# Fitting a Minibinder to a Hydrophobic Site with an Acidic Rim

A surface that mixes hydrophobic side chains with glutamates poses a double problem: a binder must cover the nonpolar groups closely without stranding the charges away from water. The target here, a DUF6881 domain-containing protein from Actinomycetes, presented such a surface. All structures and binding changes described below were computed, and none was measured.

Target sequence, possibly one domain of the protein: MRYVKVAWIHDFSNEPVLYFSELDEGGYETRRVQIYRDGRAEWADEDFETGAVGLAEIPFPPVEEISIRGEFAAEEIGSEEFGRAWSEARSSS

Starting minibinder, 63 residues: RFNRLYRIEASVGPTGISAQRFDYFMRRLEEAADQSNEELLKMAAIVRLLYPGMLVRLVRLDQ

Predicted complex (target, then binder):
């Protein structure tokens, strides 16, 4: 499993600012957490998706290919950072 | 006739996307296409990964 964090830099009040993704060995997303500017979190997994949050349907490319200076900053993270985001999102249901 | 190789087709998928979000990313995709094919491919990847409710196709321009 690999874990990726994407920061989306914007001024919207109702759009996510952070994405946390769990990826399988093929690069397909298996779990996601989205964090909003007010700290609210939403989550998805292979069994549960909503209109607000769903899993990517293509494999993630290397993080360099999804980073755009000043707008999207993608980086690989550890399982502990992902697990913390996941647990908090799940407990706020 | 610059180096633009693709036109962008986008639509709303089953999970949906707000009109404002759709318009924002459509504009970003068009801006990227006007800069380079590499920038367009990068922006399209971001949209496909983060917003599955927006369906993006890159269609070769006719010659």
């Amino acid at each position: 499993m690999r874990y990726v964090k994407v920061a989306w830099i914007h001024d919207f009040s109702n759009e996510p600012v952070l994405y946390f993704s769990e990826l399988d060995e093929g690069g397909y997303e298996t779990r996601r957490v989205q964090i909003y500017r007010d700290g609210r979190a939403e989550w998805a997994d292979e069994d549960f998706e909503t209109g607000a949050v769903g899993l990517a349907e293509i494999p993630f490319p290397p993080v360099e290919e999804i980073s755009i200076r000043g707008e999207f900053a993608a980086e690989e993270i550890g399982s502990e950072e992902f697990g913390r985001a996941w647990s908090e999102a799940r407990s706020s249901s | 006739r610059f180096n633009r190789l693709y036109r962008i087709e986008a639509s709303v998928g089953p999970t949906g996307i707000s009109a404002q979000r759709f318009d924002y990313f459509m504009r970003r995709l068009e801006e990227a296409a006007d800069q380079s094919n590499e920038e367009l491919l990068k922006m399209a990847a971001i949209v496909r990964l983060l917003y599955p409710g927006m369906l993006v196709r890159l269609v070769r321009l006719d010659q």

The binder's first helix lay against target Trp8, Phe12, Glu15 and Glu71, while its second met a patch including Tyr19, Phe60, Ile66 and Phe72. Each variant was made from, and compared with, the best design so far, called the incumbent. Changes were carried forward only when a variant replaced it.

## 1. Arg21→Phe and Leu50→Ile

Binder Arg21, in the first helix, formed a salt bridge with target Glu15. Leu50, in the second, packed against target Tyr19 and Phe72 and made a backbone hydrogen bond to Arg32. The changes were predicted to reduce affinity. No reliable pose emerged, although losing the charge pair and branching near the backbone were both plausible costs.

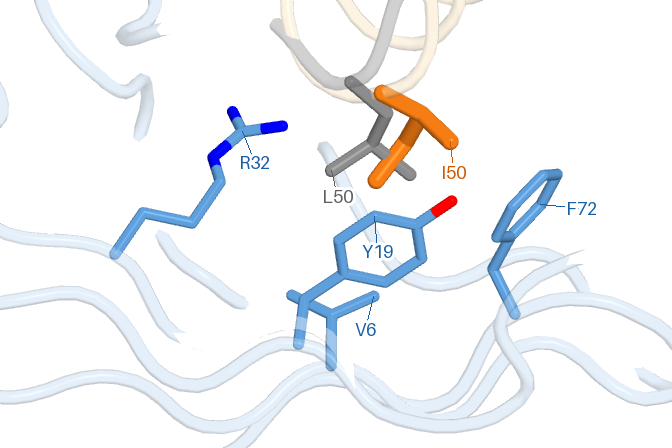
Leu50→Ile beside target Val6, Tyr19, Arg32 and Phe72, with the old side chain gray, the new one orange and target residues blue. Each close-up shows one of several predicted models, with close polar atoms joined by dashes; some don't hold up in repeat predictions, and the text doesn't count them.

## 2. Ser18→Arg and Leu50→Asp

Binder loop residue Ser18 only grazed target Glu15, whereas Leu50 rested on the target's aromatic rings. In the model, this pair seemed to disfavor complex formation. The binding geometry was uncertain, but a carboxylate among nonpolar groups would probably pay heavily for shedding water.

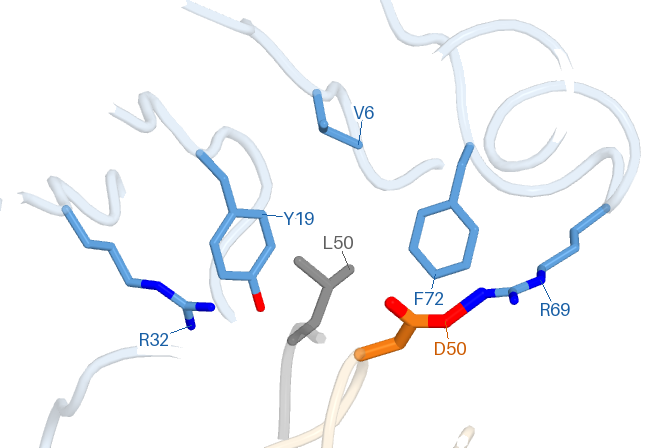
Leu50→Asp with target Val6, Tyr19, Arg32, Arg69 and Phe72.

## 3. Thr15→Tyr and Lys42→Asn

Binder loop residue Thr15 brushed target Thr50 and Gly51, and Lys42, in the second helix, lay against target Glu65 and Ile68. The variant was predicted to bind about as well as the incumbent, which stayed. Tyr15 hydrogen-bonded to target Glu49, and Asn42 retained only Ile68. Target Arg69 gained a salt bridge with binder Glu39 but approached the like-charged binder Arg28, so gains and losses may have cancelled.

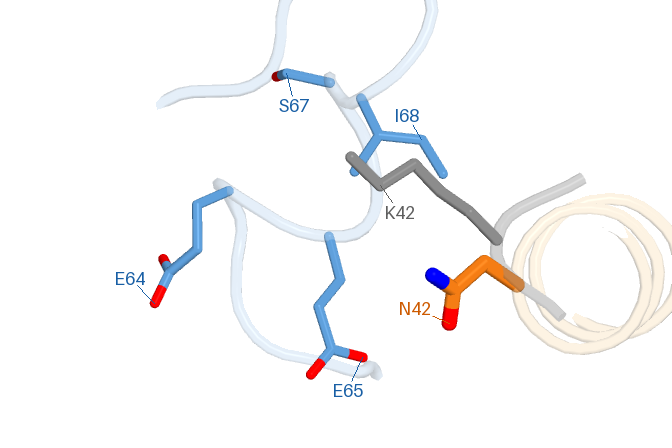
Lys42→Asn with target Glu64, Glu65, Ser67 and Ile68.

## 4. Leu50→Tyr and Pro52→Gln

Binder Leu50 touched target Tyr19 and Phe72, and Pro52, in the following loop, touched target Gly54. With these changes, the modelled binder held the target more firmly and became the incumbent. Tyr50 spread across target Val6, Tyr19, Arg32 and Phe60, while Gln52 met Glu57 and hydrogen-bonded to the Leu55 backbone. Broader packing, the new bond or both may have outweighed the lost contact between binder Arg48 and target Ile58.

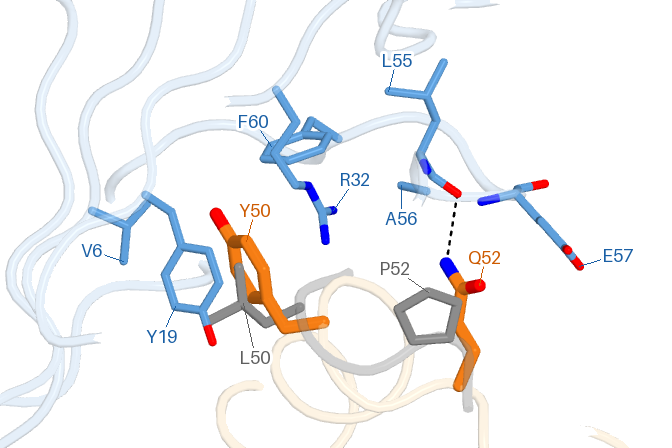
Leu50→Tyr and Pro52→Gln with target Val6, Tyr19, Arg32, Leu55, Glu57 and Phe60.

## 5. Arg21→His and Tyr50→Ile

Binder Arg21 paired with target Glu15, and Tyr50 reached target Val6 and Phe60. The computed effect was strongly affinity-reducing, and the binder could not be placed with confidence. Histidine is shorter than arginine and mostly uncharged, and isoleucine lacks tyrosine's reach, so both helices may have lost support.

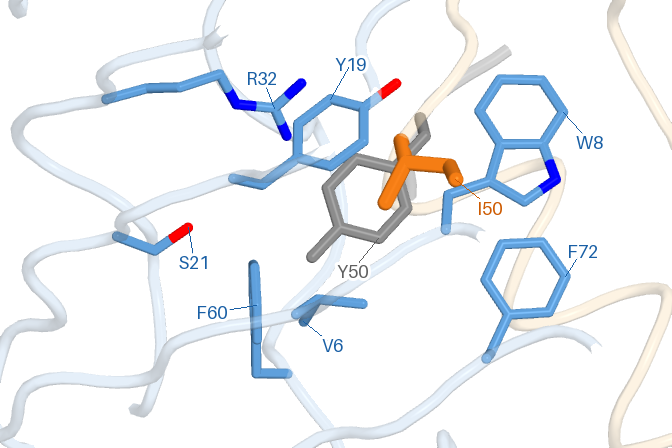
Tyr50→Ile with target Val6, Trp8, Tyr19, Arg32, Phe60 and Phe72.

## 6. Tyr24→Lys and Gln52→Trp

Binder Tyr24, in the first helix, lay against target Trp8 and Phe12 and hydrogen-bonded to Glu71. Gln52 engaged target Leu55 and Glu57. Relative to the incumbent, the changes were predicted to disfavor the complex greatly. No dependable arrangement was found. Lysine probably replaced the aromatic face poorly, although tryptophan could also have crowded the loop.

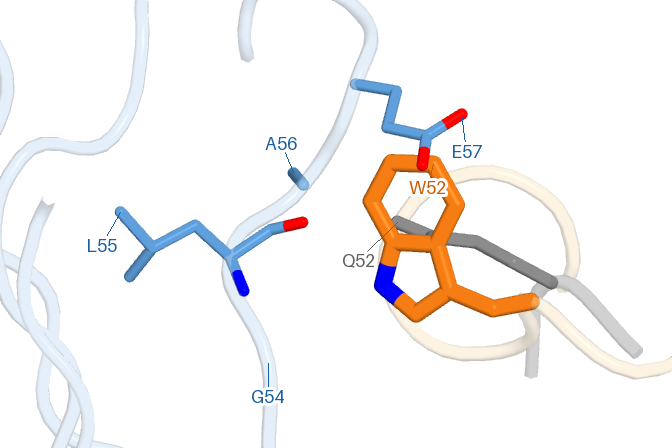
Gln52→Trp, laid onto the incumbent's pose, with target Gly54, Leu55, Ala56 and Glu57.

## 7. Tyr50→Leu

This single reversion removed the binder ring that contacted target Val6, Tyr19, Arg32 and Phe60. The variant behaved in the model as a compromised binder. Leu50 returned to target Tyr19 and Phe72 but missed Val6 and Phe60, and binder Tyr51 lost its hydrogen bond to target Tyr19. Because Gln52 remained, the comparison isolated a benefit of tyrosine, probably its fuller coverage of the patch.

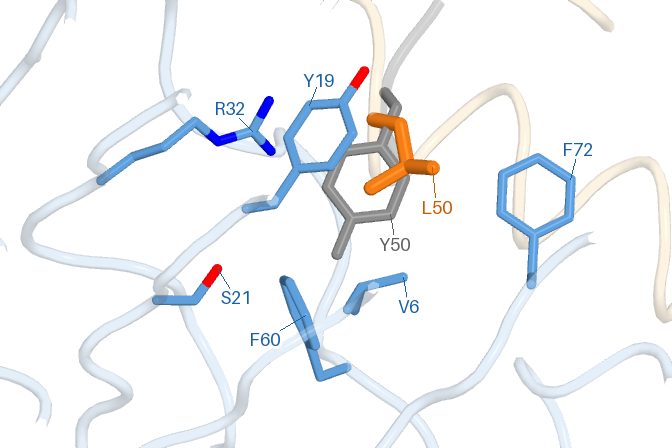
Tyr50→Leu with target Val6, Tyr19, Arg32, Phe60 and Phe72.

## 8. Met43→Ala and Tyr50→Val

Along the binder's second helix, Met43 leaned on target Ile68 and Tyr50 covered the patch around target Tyr19. With both shortened, the binder was expected to hold the target far less firmly. Its position was unresolved, but the smaller side chains presumably buried too little nonpolar surface.

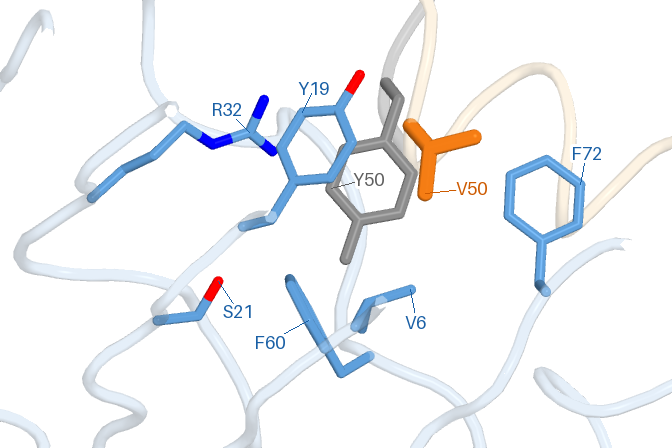
Tyr50→Val with target Val6, Tyr19, Arg32, Phe60 and Phe72.

## 9. Met43→Val and Tyr50→Leu

The same binder positions, facing target Ile68 and the Tyr19 patch, received somewhat larger replacements. The prediction classed the pair as affinity-reducing. Val43 scarcely reached Ile68, and Leu50 again missed target Val6 and Phe60. Since leucine alone gave a similar outcome, no separate cost could be assigned to valine.

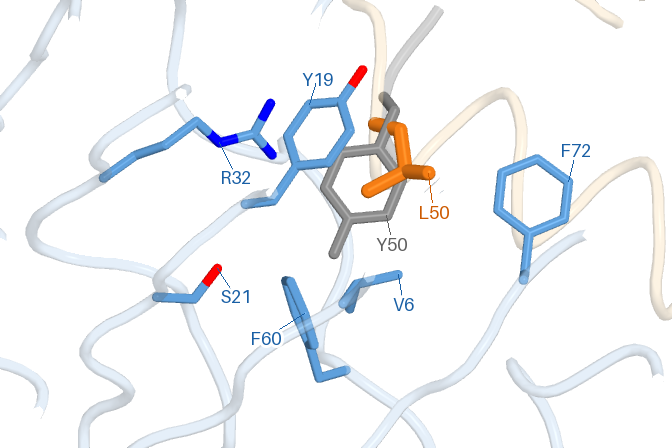
Tyr50→Leu with target Val6, Tyr19, Ser21, Arg32, Phe60 and Phe72.

## 10. Lys42→Tyr and Tyr51→Ser

Binder Lys42 touched target Glu65 and Ile68 and hydrogen-bonded to the Ser67 backbone. Binder loop residue Tyr51 touched target Trp8 and hydrogen-bonded to Tyr19. Computationally, the changes seemed to disfavor association severely. Without a trustworthy pose, contacts could not explain the result or apportion it between the changes.

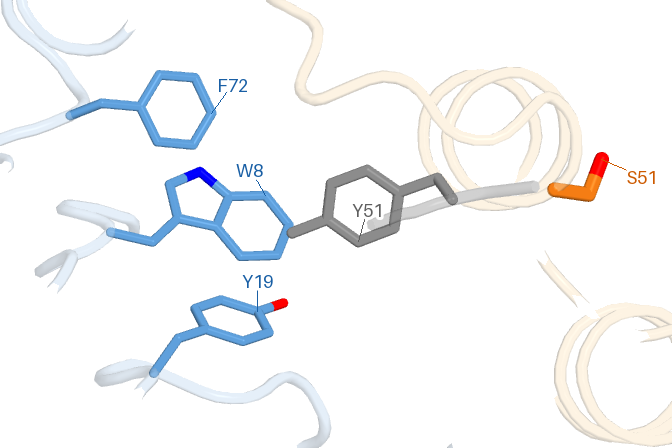
Tyr51→Ser with target Trp8, Tyr19 and Phe72.

## 11. Tyr24→Gln and Phe25→Asn

Binder Tyr24 and Phe25 shared target Trp8 and reached Phe12 and Phe72, respectively. The variant was modelled as a badly compromised binder, with no well-defined placement. Small polar amides were probably poor partners for this cluster of rings.

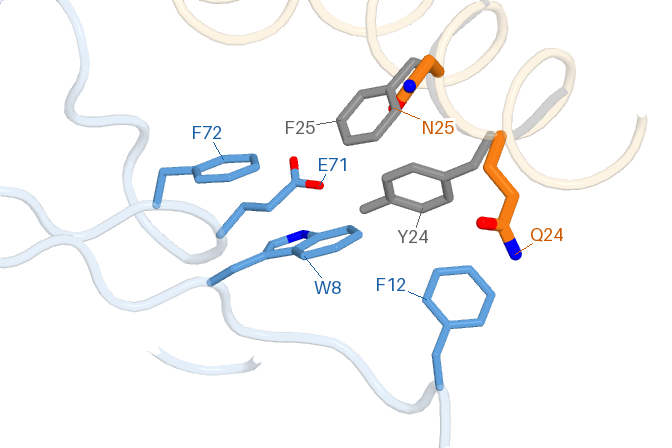
Tyr24→Gln and Phe25→Asn, laid onto the incumbent's pose, with target Trp8, Phe12, Glu71 and Phe72.

## 12. Leu49→Ala

Binder Leu49, in the second helix, nestled among target Ile58, Phe60, Pro61 and Ile66, with a backbone hydrogen bond to Arg32. With alanine, the predicted grip was far weaker, and no credible complex resulted. Alanine keeps the backbone and suits helices, so this single change pointed to lost side-chain packing.

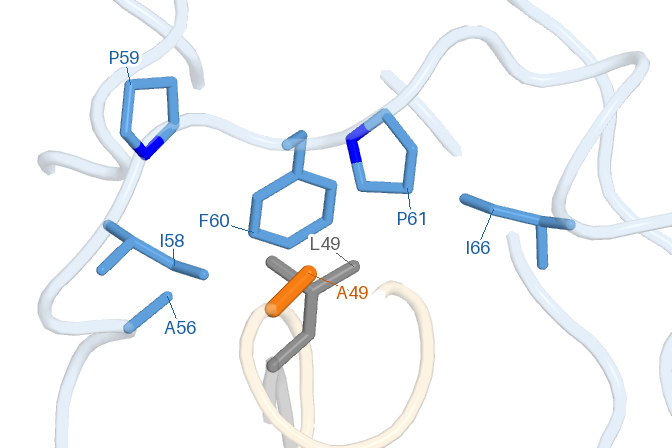
Leu49→Ala with target Ile58, Phe60, Pro61 and Ile66.

## 13. Lys42→Trp and Tyr50→Trp

Binder Lys42 met target Glu65, Ser67 and Ile68, while Tyr50 met Val6, Tyr19, Arg32 and Phe60. The two tryptophans were predicted to lower affinity. The pose shifted: Trp42 moved onto target Arg69 and Phe72, and Trp50 exchanged Arg32 for Ile66 and Phe72. Binder Tyr24 parted from target Trp8, and binder Met43 from target Ile68, suggesting that added bulk disturbed the fit elsewhere.

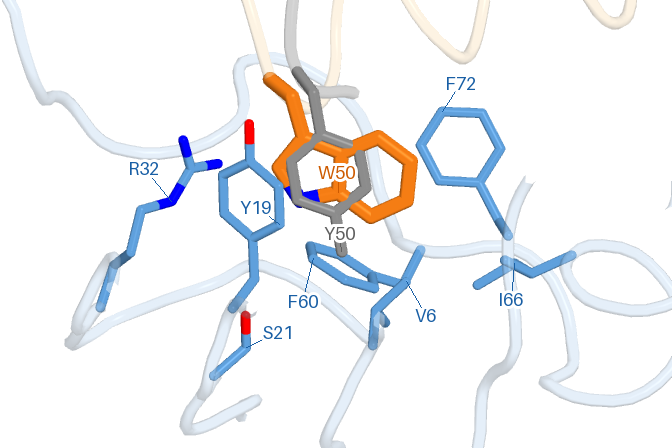
Tyr50→Trp with target Val6, Tyr19, Arg32, Phe60, Ile66 and Phe72.

## 14. Met43→Lys and Leu49→Arg

Binder Met43 rested on target Ile68, and Leu49 sat between target Ile58 and Ile66. Relative to the incumbent, complex formation appeared much less favorable in the calculation. No pose was convincing, but the likely difficulty was placing charges against nonpolar groups, even on an acidic target.

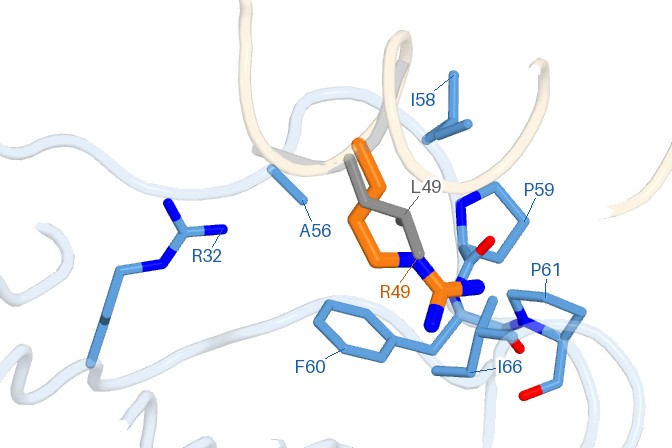
Leu49→Arg, laid onto the incumbent's pose, with target Arg32, Ile58, Phe60, Pro61 and Ile66.

## 15. Thr15→Lys

In the incumbent, binder loop residue Thr15 made no consistent contact with the target. The variant behaved as a greatly improved binder in the prediction and became the incumbent. Lys15 formed a salt bridge with target Glu57, whose backbone also gained a hydrogen bond from binder Gln52, although binder Leu49 lost target Pro61. Lysine's length and charge probably let it reach a carboxylate that threonine could not.

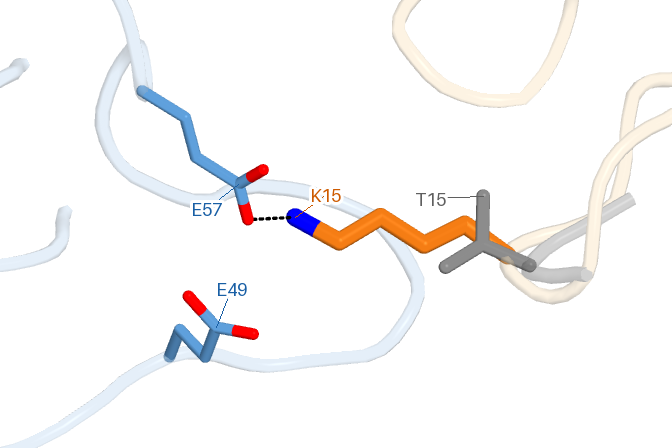
Thr15→Lys with target Glu49 and Glu57.

## 16. Tyr51→Asn and Gln52→Pro

Binder Tyr51 contacted target Trp8 and Tyr19, and Gln52 hydrogen-bonded to the target backbone at Leu55 and Glu57. With both replaced, the binder was predicted to hold the target more firmly, and the changes were kept. Asn51 made no lasting contact, and Pro52 only skimmed Glu57, so local contacts did not explain the gain. Elsewhere, binder Tyr24 hydrogen-bonded to target Trp8, binder Lys42 bonded to the target Glu64 backbone, and binder Leu49 regained target Pro61. The altered loop may have let both helices settle better.

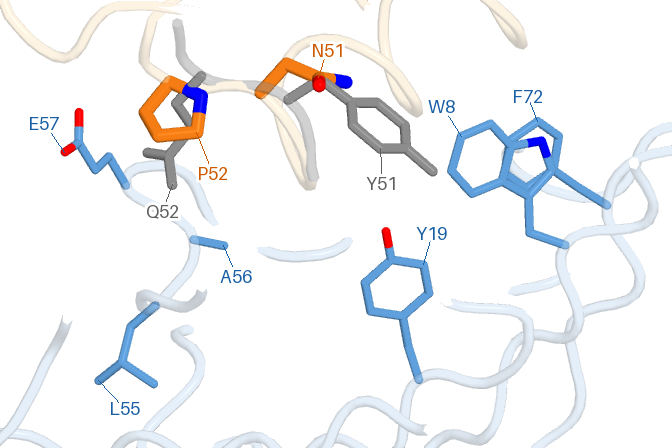
Tyr51→Asn and Gln52→Pro with target Trp8, Tyr19, Leu55, Glu57 and Phe72.

## What this target wants from a binder

Variant 16 was the best overall, with far better predicted binding than the start and a confidently modelled interface. It carried Thr15→Lys, Leu50→Tyr and Tyr51→Asn, position 52 having returned to proline.

Final sequence: RFNRLYRIEASVGPKGISAQRFDYFMRRLEEAADQSNEELLKMAAIVRLYNPGMLVRLVRLDQ

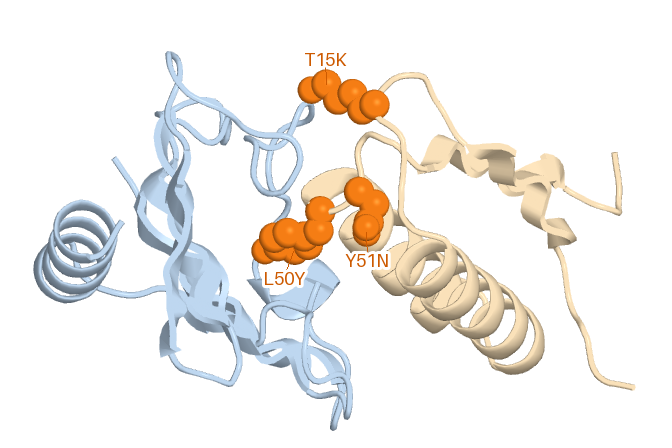
The final complex, with the target pale blue, the binder pale orange and side chains that differ from the start as orange spheres.

The predictions favored a closely fitted hydrophobic center: binder Leu49 among target Ile58, Phe60, Pro61 and Ile66, and binder Tyr50 across target Val6, Tyr19, Arg32 and Phe60. Single changes supported both choices. Binder Met43 and the unvaried Ile46 extended this surface, and paired changes suggested keeping aromatic residues at 24 and 25 against target Trp8.

At the rim, they favored long, positive side chains near target glutamates, most clearly binder Lys15 opposite Glu57. Binder Arg21 and Arg28 likewise paired with target Glu15 and Glu71, though neither was tested alone. Binder positions 51 and 52 needed little direct contact when occupied by asparagine and proline together.

The predictions argued against truncating binder Leu49 or returning Tyr50 to leucine. Less directly, paired changes warned against charges in the hydrophobic center, valine or isoleucine at 50, polar replacements at 24 and 25, and tryptophans at both 42 and 50.